The target is a response regulatory domain-containing protein from the Telluria group.

Target sequence: MNQINARVLLVDDNKDAVDMVSQFLFIQRIDRRVAYNGASAVALLAEWPADIVLLDIEMPGMDGYETAIAMHALPRCAELPIVAWTGWDDPGSREAMARAHMVSRLTKPVAMAELLAMVSRFSSGDPTR

Starting nanobody, numbered sequentially along the chain: QVQLQESGGGLVQPGGSLRLSCAASGFTIYDYSMRWYRQAPGEEREFVAFIRRGSDSTNYADSVKGRFTISRDNGKNTLYLQMNSLKPEDTAVYFCVASDSSGNKSWGQGTQVTVSS

Co-folded model of the target and the binder:
């Protein structure tokens, strides 16, 4: 079984849920960091070059679409894969994901195998990390 | 046709209280994530409080936590912000904001809160 060699940024205001996913990735030997809101996620990404972002949509202050747009505006982040975490598949969400340049969606609650497959699918590491 | 109308602002002394109301029409307030923002002169809009659609889950900016309470009355289709222990730095125009599942935001016109001796 191939080792996933990627830096994963997890963003969700539900601390217990995101910390559980973070611990799962740690056990899988996957490098990861966590942010609990949009503003801190953008700040962290500027300092730590992630290969993929898993990003909650319904967050207080900045929502996930606003956060994704801000992330893509950072230097060298225009093509960064950002995957939406959502419990919703409303008709308008696909247009909003397209405007925010999000590459895919994980429906909550997420199976850990599905999460790993998504990380593997979009992880093309930057050789300078 | 989403419309939001804030009211309840005014002049209050430091340590005082105000309750802001936001009457909503054109949609059911329970089905939208609702927020209060504020904007002081010459500053950008600042997040104040959040209540999640379909639940009682709330969140607050650190600067207001413990002093402000967001709530809604679904029967009146109205959002509230109870503001206690007001400080001069709370002086701002307060906006009610509704977000749909796509993140589209509808803004009210705002209500002025002035905290001054």
């Amino acid at each position: 079984m191939n080792q996933i060699n990627a830096r994963v940024l997890l963003v969700d205001d539900n601390k217990d849920a995101v910390d559980m996913v973070s611990q799962f990735l740690f056990i899988q030997r996957i490098d990861r960091r966590v942010a609990y809101n949009g503003a801190s996620a953008v700040a962290l990404l500027a300092e730590w070059p992630a290969d993929i972002v898993l990003l909650d949509i319904e967050m207080p202050g900045m929502d996930g679409y606003e956060t994704a747009i801000a992330m893509h505006a950072l230097p060298r982040c225009a093509e960064l894969p950002i995957v939406a975490w959502t419990g919703w598949d409303d008709p308008g969400s696909r247009e909003a994901m397209a405007r925010a340049h999000m590459v895919s969606r994980l429906t909550k609650p997420v199976a850990m195998a599905e999460l790993l497959a998504m990380v593997s699918r979009f992880s093309s590491g930057d050789p300078t990390r | 046709q989403v419309q939001l109308q804030e009211s309840g602002g005014g002049l209050v002394q430091p340590g005082g209280s105000l309750r802001l109301s936001c009457a909503a029409s054109g949609f059911t307030i329970y089905d939208y994530s609702m927020r209060w923002y504020r904007q002081a002169p010459g500053e950008e809009r600042e997040f104040v409080a959040f209540i999640r659609r379909g639940s009682d889950s709330t969140n607050y900016a650190d600067s207001v936590k413990g002093r402000f309470t967001i709530s809604r009355d679904n029967g009146k289709n109205t959002l509230y912000l109870q503001m206690n222990s007001l400080k001069p730095e709370d002086t701002a125009v307060y906006f009610c904001v509704a977000s749909d599942s796509s993140g589209n935001k509808s803004w009210g016109q705002g209500t002025q809160v002035t905290v001054s001796s």

All structures and outcomes here were computed, and none was confirmed by experiment.

## Mutant 1: S33T+R53I

The nanobody's Ser33, in CDR1, hydrogen-bonded to the target's Glu58, while Arg53, in CDR2, formed a salt bridge with that glutamate and packed against Trp88. The mutant ranked worse, and no reliable pose emerged. Isoleucine cannot replace the salt bridge, though either change could have been responsible.

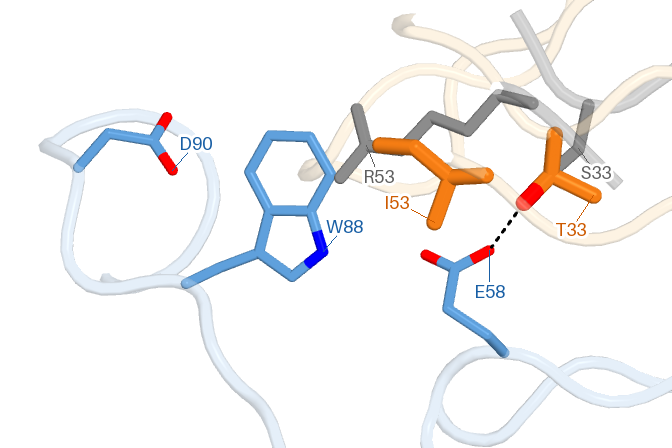
S33T+R53I near Glu58, Trp88 and Asp90, with old side chains gray, new ones orange and target residues blue. These views use one predicted model apiece and draw its polar contacts as dashes; the text follows the consensus of the predictions, so the two can differ.

## Mutant 2: K105P

Lys105, in CDR3, formed salt bridges with the target's Asp63 and Glu66. Proline was predicted to be very harmful, leaving the binder's placement uncertain. It removed the charge facing two carboxylates and may also have distorted the loop.

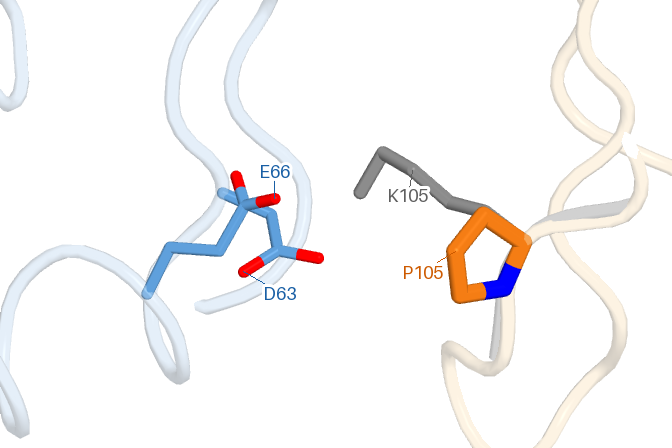
K105P overlaid on the earlier pose, beside Asp63 and Glu66.

## Mutant 3: F50Y

Phe50, in CDR2, rested on the target's Pro60. Tyrosine ranked better, making this mutant the current lead. The ring kept Pro60 and also packed against Met59, while the residue gained a hydrogen bond to Glu58. Adding a hydroxyl without sacrificing aromatic packing probably outweighed losses elsewhere, including the salt bridge from the binder's Arg52 to Asp13.

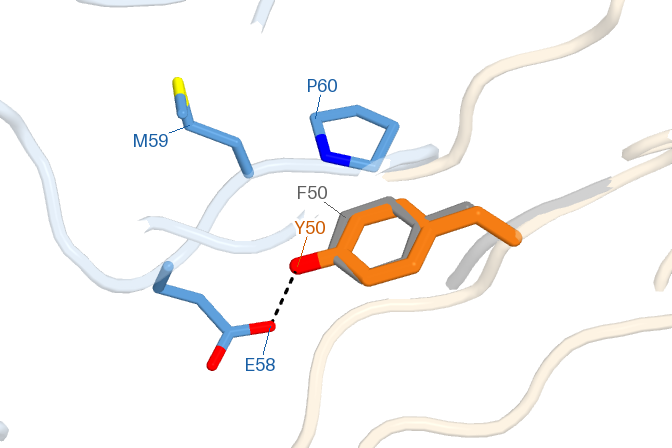
F50Y with the target's Glu58, Met59 and Pro60.

## Mutant 4: S33G+G103S

Ser33 hydrogen-bonded to the target's Glu58, whereas Gly103, in CDR3, only grazed Asp63 and Tyr65. Together the changes ranked far worse and gave no dependable pose. Losing the hydroxyl at 33 was a plausible cause, but this pair alone could not establish it.

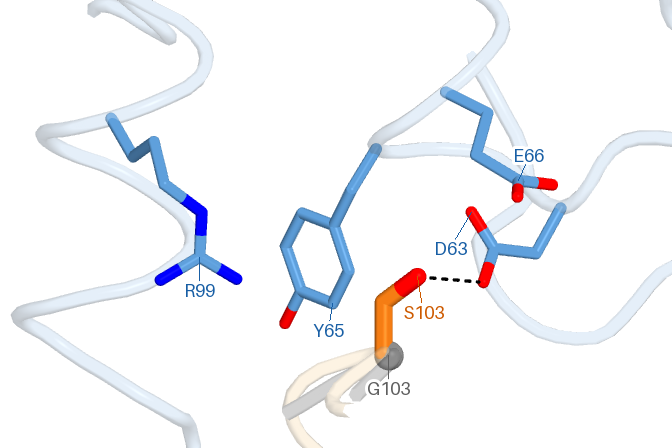
G103S near the target's Asp63, Tyr65, Glu66 and Arg99.

## Mutant 5: S33N

Asparagine replaced the serine bonded to the target's Glu58. The change was predicted to be harmless but no improvement, and was not kept. Asn33 preserved the bond. Elsewhere, gains and losses seemed to cancel: the binder's Arg53 and Ser101 settled against Trp88, for instance, while Tyr50 lost its bond to Glu58.

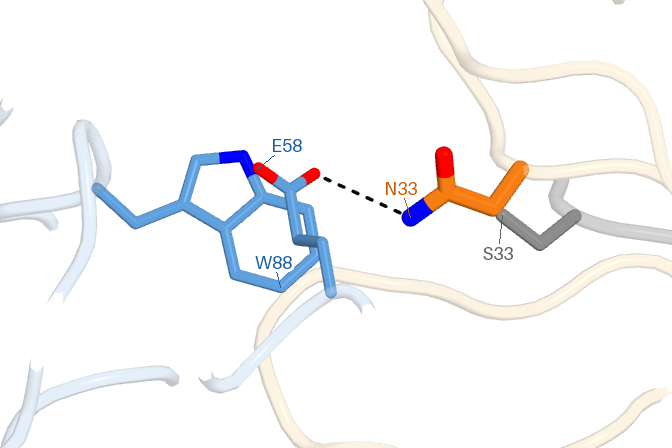
S33N with the target's Glu58 and Trp88.

## Mutant 6: G103S

Gly103, which brushed the target's Asp63 and Tyr65, now became serine on its own. The ranking stayed about level, and the current lead stood. Ser103 hydrogen-bonded to Asp63 and packed on Tyr65, to no evident benefit. Its tolerance here pointed to S33G as the likelier problem in mutant 4.

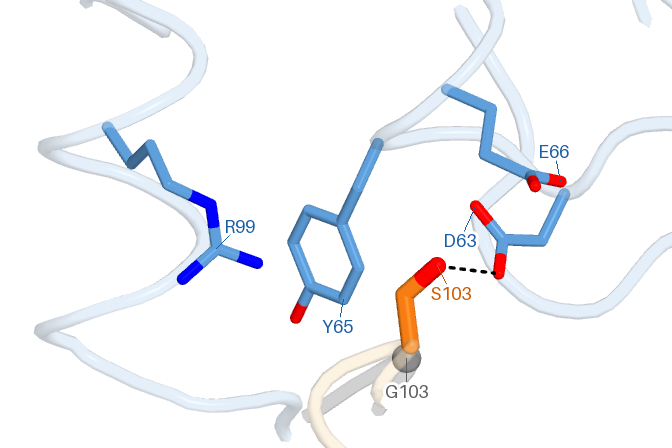
G103S beside the target's Asp63, Tyr65, Glu66 and Arg99.

## Mutant 7: G103V

The same glycine, lightly touching Asp63 and Tyr65, became valine. This mutant ranked worse. Val103 lay against the target's helical residues Ala96 and Arg99 instead. Since serine was tolerated, the trouble may have been fitting a branched, nonpolar side chain into this loop.

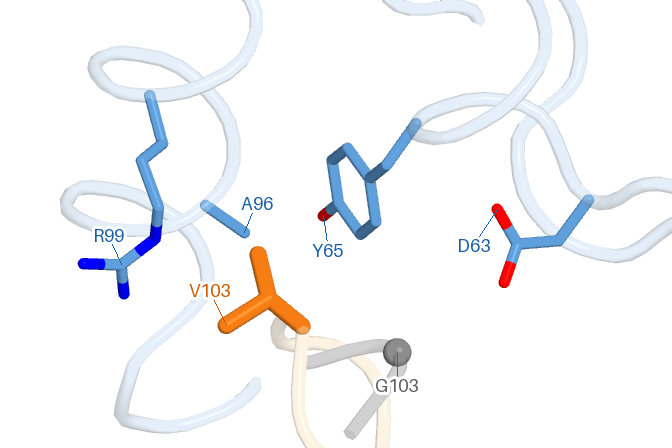
G103V among the target's Asp63, Tyr65, Ala96 and Arg99.

## Mutant 8: N104P

Asn104, in CDR3, made only glancing contact with the target's Arg99. The predicted effect of proline was severely harmful, with no trustworthy pose. So little contact was at stake that a restricted CDR3 backbone seemed the likelier explanation.

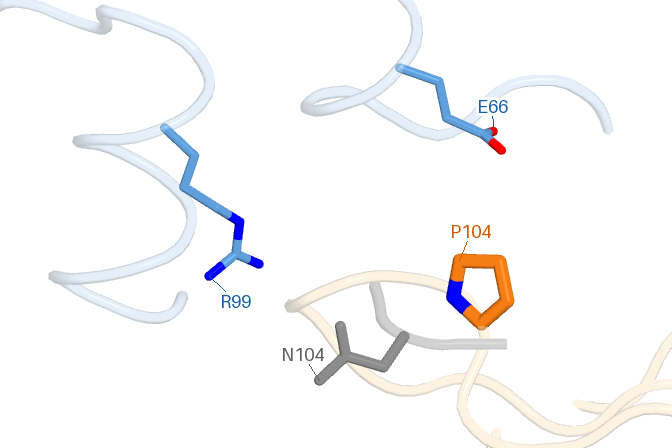
N104P superimposed on the earlier pose, near Glu66 and Arg99.

## Mutant 9: S33I+R35E

Both changes fell in CDR1, where Ser33 bonded to the target's Glu58 and Arg35 to the backbone of Met59 and Pro60. The pair ranked worse. The binder shifted, with Ile33 merely packing on Glu58 and Glu35 bonding to the Gly61 backbone. Replacing two hydrogen-bond donors and bringing negative charge toward an acidic loop could each have contributed.

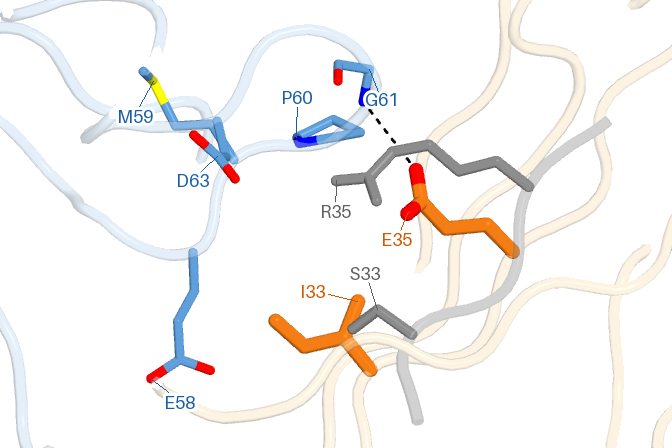
S33I+R35E along the target's Glu58, Met59, Pro60, Gly61 and Asp63.

## Mutant 10: S33N+N104K

Ser33 held its hydrogen bond to the target's Glu58, and Asn104 sat at the fringe of Arg99. The combination was predicted to be helpful and became the current lead, retaining F50Y.

Asn33 kept the Glu58 bond, and the surroundings rearranged as in mutant 5: Ser101 gained Trp88 packing and a backbone bond to Tyr65, while Tyr50 lost its Glu58 bond. Because S33N alone was neutral, N104K appeared to make the difference, by itself or with Asn33. Yet Lys104 had no stable target contact, so the contacts did not explain the gain.

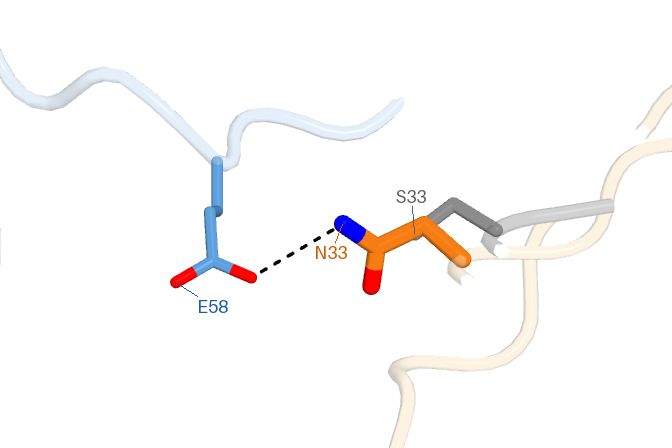
S33N beside the target's Glu58.

## Mutant 11: S101Y+S102R

In CDR3, Ser101 hydrogen-bonded to the target's Asp90, packed on Trp88 and bonded through its backbone to Tyr65; Ser102 lay against Gly92. This mutant ranked far worse. Tyr101 still engaged Trp88 and Asp90 but lacked the Tyr65 bond, and Arg102 packed on Gly92 and Ser93. The loop may have been too crowded, though neither change could be singled out.

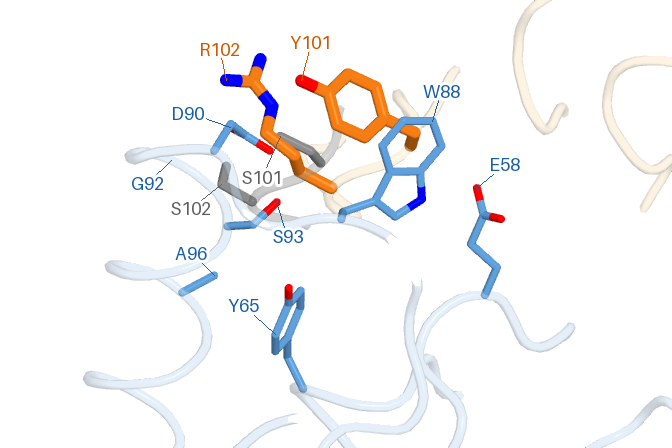
S101Y+S102R near the target's Tyr65, Trp88, Asp90, Gly92 and Ser93.

## Mutant 12: R35P

Arg35 hydrogen-bonded to the target backbone at Met59 and Pro60. Proline ranked far below the current lead. It made no lasting target contact, the binder's Lys105 lost its salt bridge to Glu66, and Arg52 came close to the target's like-charged Lys108. Losing the arginine's reach probably unsettled the wider interface, and proline may also have strained the strand.

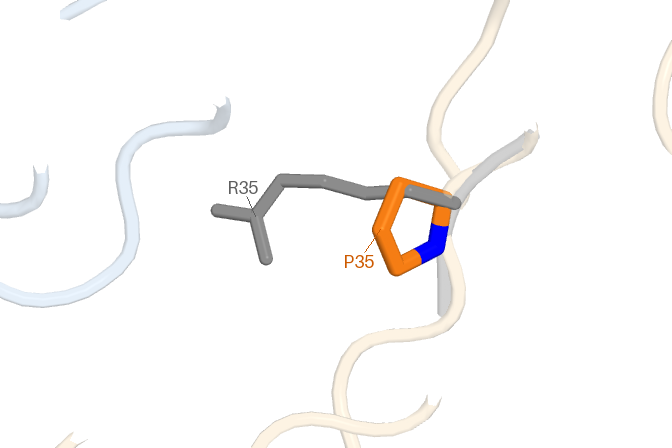
R35P, with the earlier binder overlaid on the new pose.

## Mutant 13: N33G

Asn33 supplied a hydrogen bond to the target's Glu58. Removing its side chain was predicted to be very harmful. Gly33 held no steady contact, and the binder's Arg35 lost its bond to Pro60. This single change supported the idea that position 33 needed a polar side chain to meet Glu58.

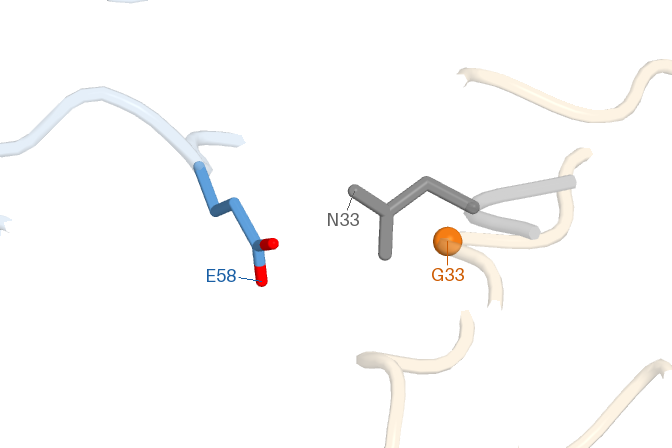
N33G next to the target's Glu58.

## Mutant 14: S101G

Ser101, in contact with the target's Tyr65, Trp88 and Asp90, became glycine. The result ranked much worse. Gly101 only skimmed its surroundings, with neither the hydrogen bonds nor the Trp88 packing. The small hydroxyl side chain had probably helped hold CDR3 in place.

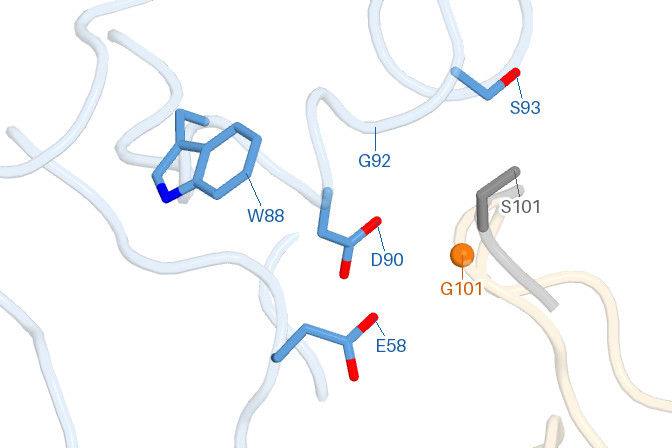
S101G near the target's Glu58, Trp88, Asp90, Gly92 and Ser93.

## Mutant 15: S101D

Aspartate replaced the same serine, which bonded to Asp90 and Tyr65 and leaned on Trp88. Here the prediction was strongly harmful, and the pose could not be assigned with confidence. A carboxylate in place of the hydroxyl would likely repel the target's Asp90.

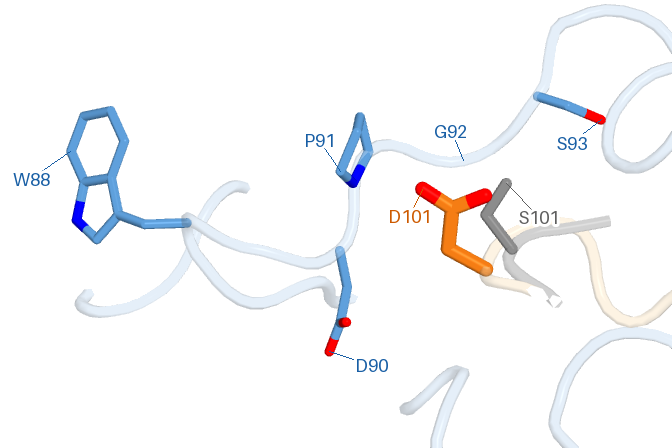
S101D with the target's Trp88, Asp90, Pro91, Gly92 and Ser93.

## Mutant 16: R35V

Valine took the place of the arginine that reached the target's Met59 and Pro60 backbone. It ranked far worse, without a credible pose. Valine suits a strand but is short and has no side-chain donor, suggesting that the loss of arginine itself had also mattered in R35P.

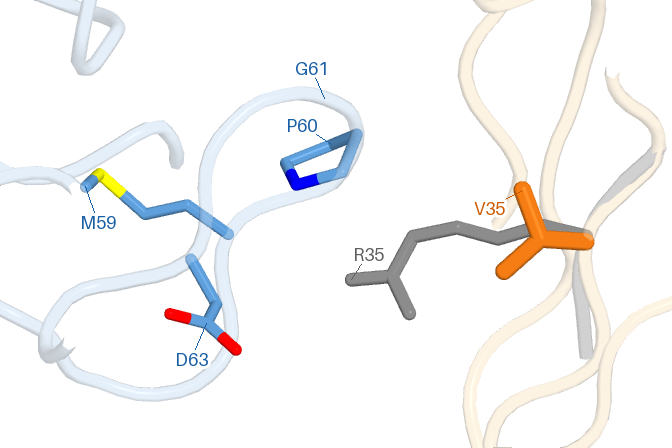
R35V laid over the earlier pose, near Met59, Pro60, Gly61 and Asp63.

## Mutant 17: N33M+Y50F

Asn33 hydrogen-bonded to the target's Glu58, while Tyr50 by now simply packed on Pro60. The two changes were predicted to be harmful together. Met33 lay against Glu58 without a hydrogen bond, Phe50 covered Met59 and Pro60, and Arg35 lost its Pro60 bond. The missing polar group at 33 was a plausible cause, although phenylalanine had also trailed tyrosine earlier.

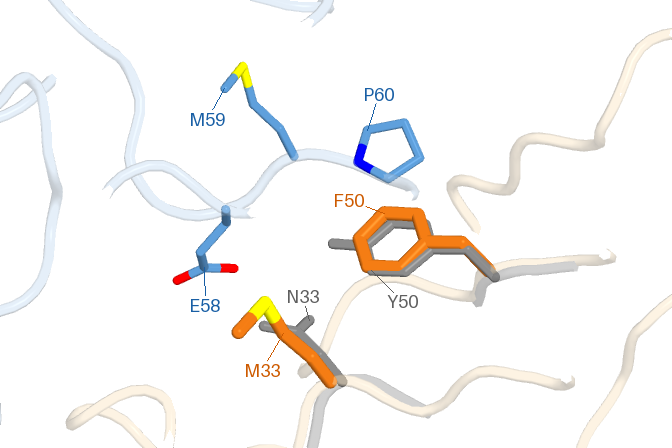
N33M+Y50F with the target's Glu58, Met59 and Pro60.

## Mutant 18: R52K

Arg52, in CDR2, hydrogen-bonded to the backbone of the target's Glu58. Lysine ranked better and became the current lead. Lys52 packed on Glu58 without that bond. A slimmer cation may have fitted this acidic area more easily, but the contacts offered no clear explanation.

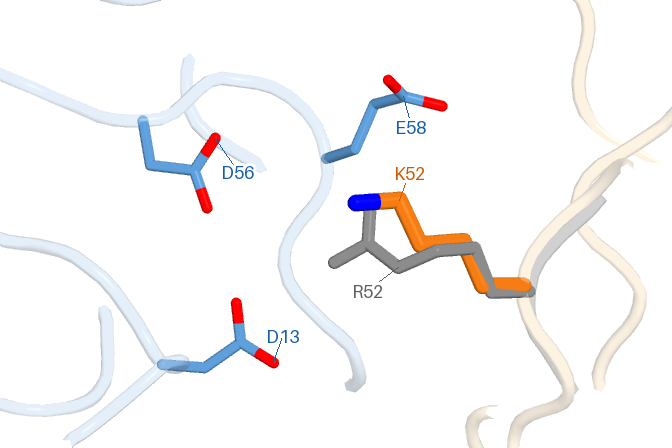
R52K near the target's Asp13, Asp56 and Glu58.

## What the predictions favored

The best design carried S33N+F50Y+R52K+N104K. It ranked far better than the starting nanobody, with moderate confidence in its predicted interface.

Final sequence: QVQLQESGGGLVQPGGSLRLSCAASGFTIYDYNMRWYRQAPGEEREFVAYIKRGSDSTNYADSVKGRFTISRDNGKNTLYLQMNSLKPEDTAVYFCVASDSSGKKSWGQGTQVTVSS

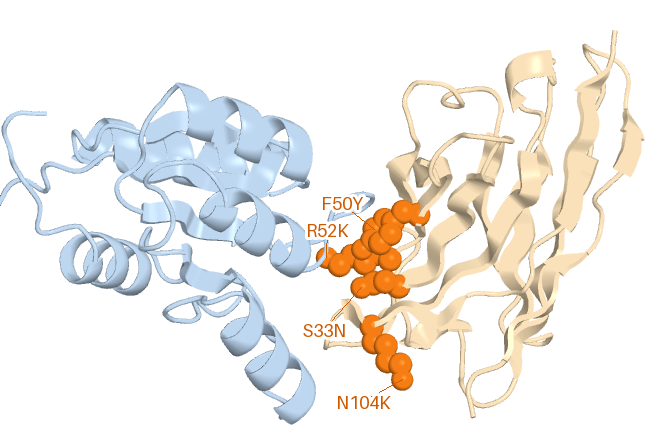
The whole final complex, with the target pale blue, the binder pale orange and the changed side chains as orange spheres.

On the target's Glu58–Gly61 loop, the predictions favored hydrogen-bond donors beside aromatic packing: serine or asparagine at binder position 33 for Glu58, arginine at 35 for the Met59 and Pro60 backbone, and tyrosine at 50 over those two residues. Lysine was preferred to arginine at 52. Arg53 paired with Glu58 and packed on Trp88, though it was never changed alone. Phe47 and Asn59 also lay on Pro60 but went untested.

In CDR3, they favored a small, neutral serine at 101 for Tyr65, Trp88 and Asp90, and retaining Lys105 opposite Glu66. Position 103 accepted glycine or serine, and lysine at 104 helped alongside Asn33 for unclear reasons.

The predictions argued against glycine at 33 or 101, negative charge facing Asp90, valine at 35 or 103, and proline at 35, 104 or 105. Bulk at 101 and 102, and large nonpolar residues at 33, also fared poorly, though only in paired changes.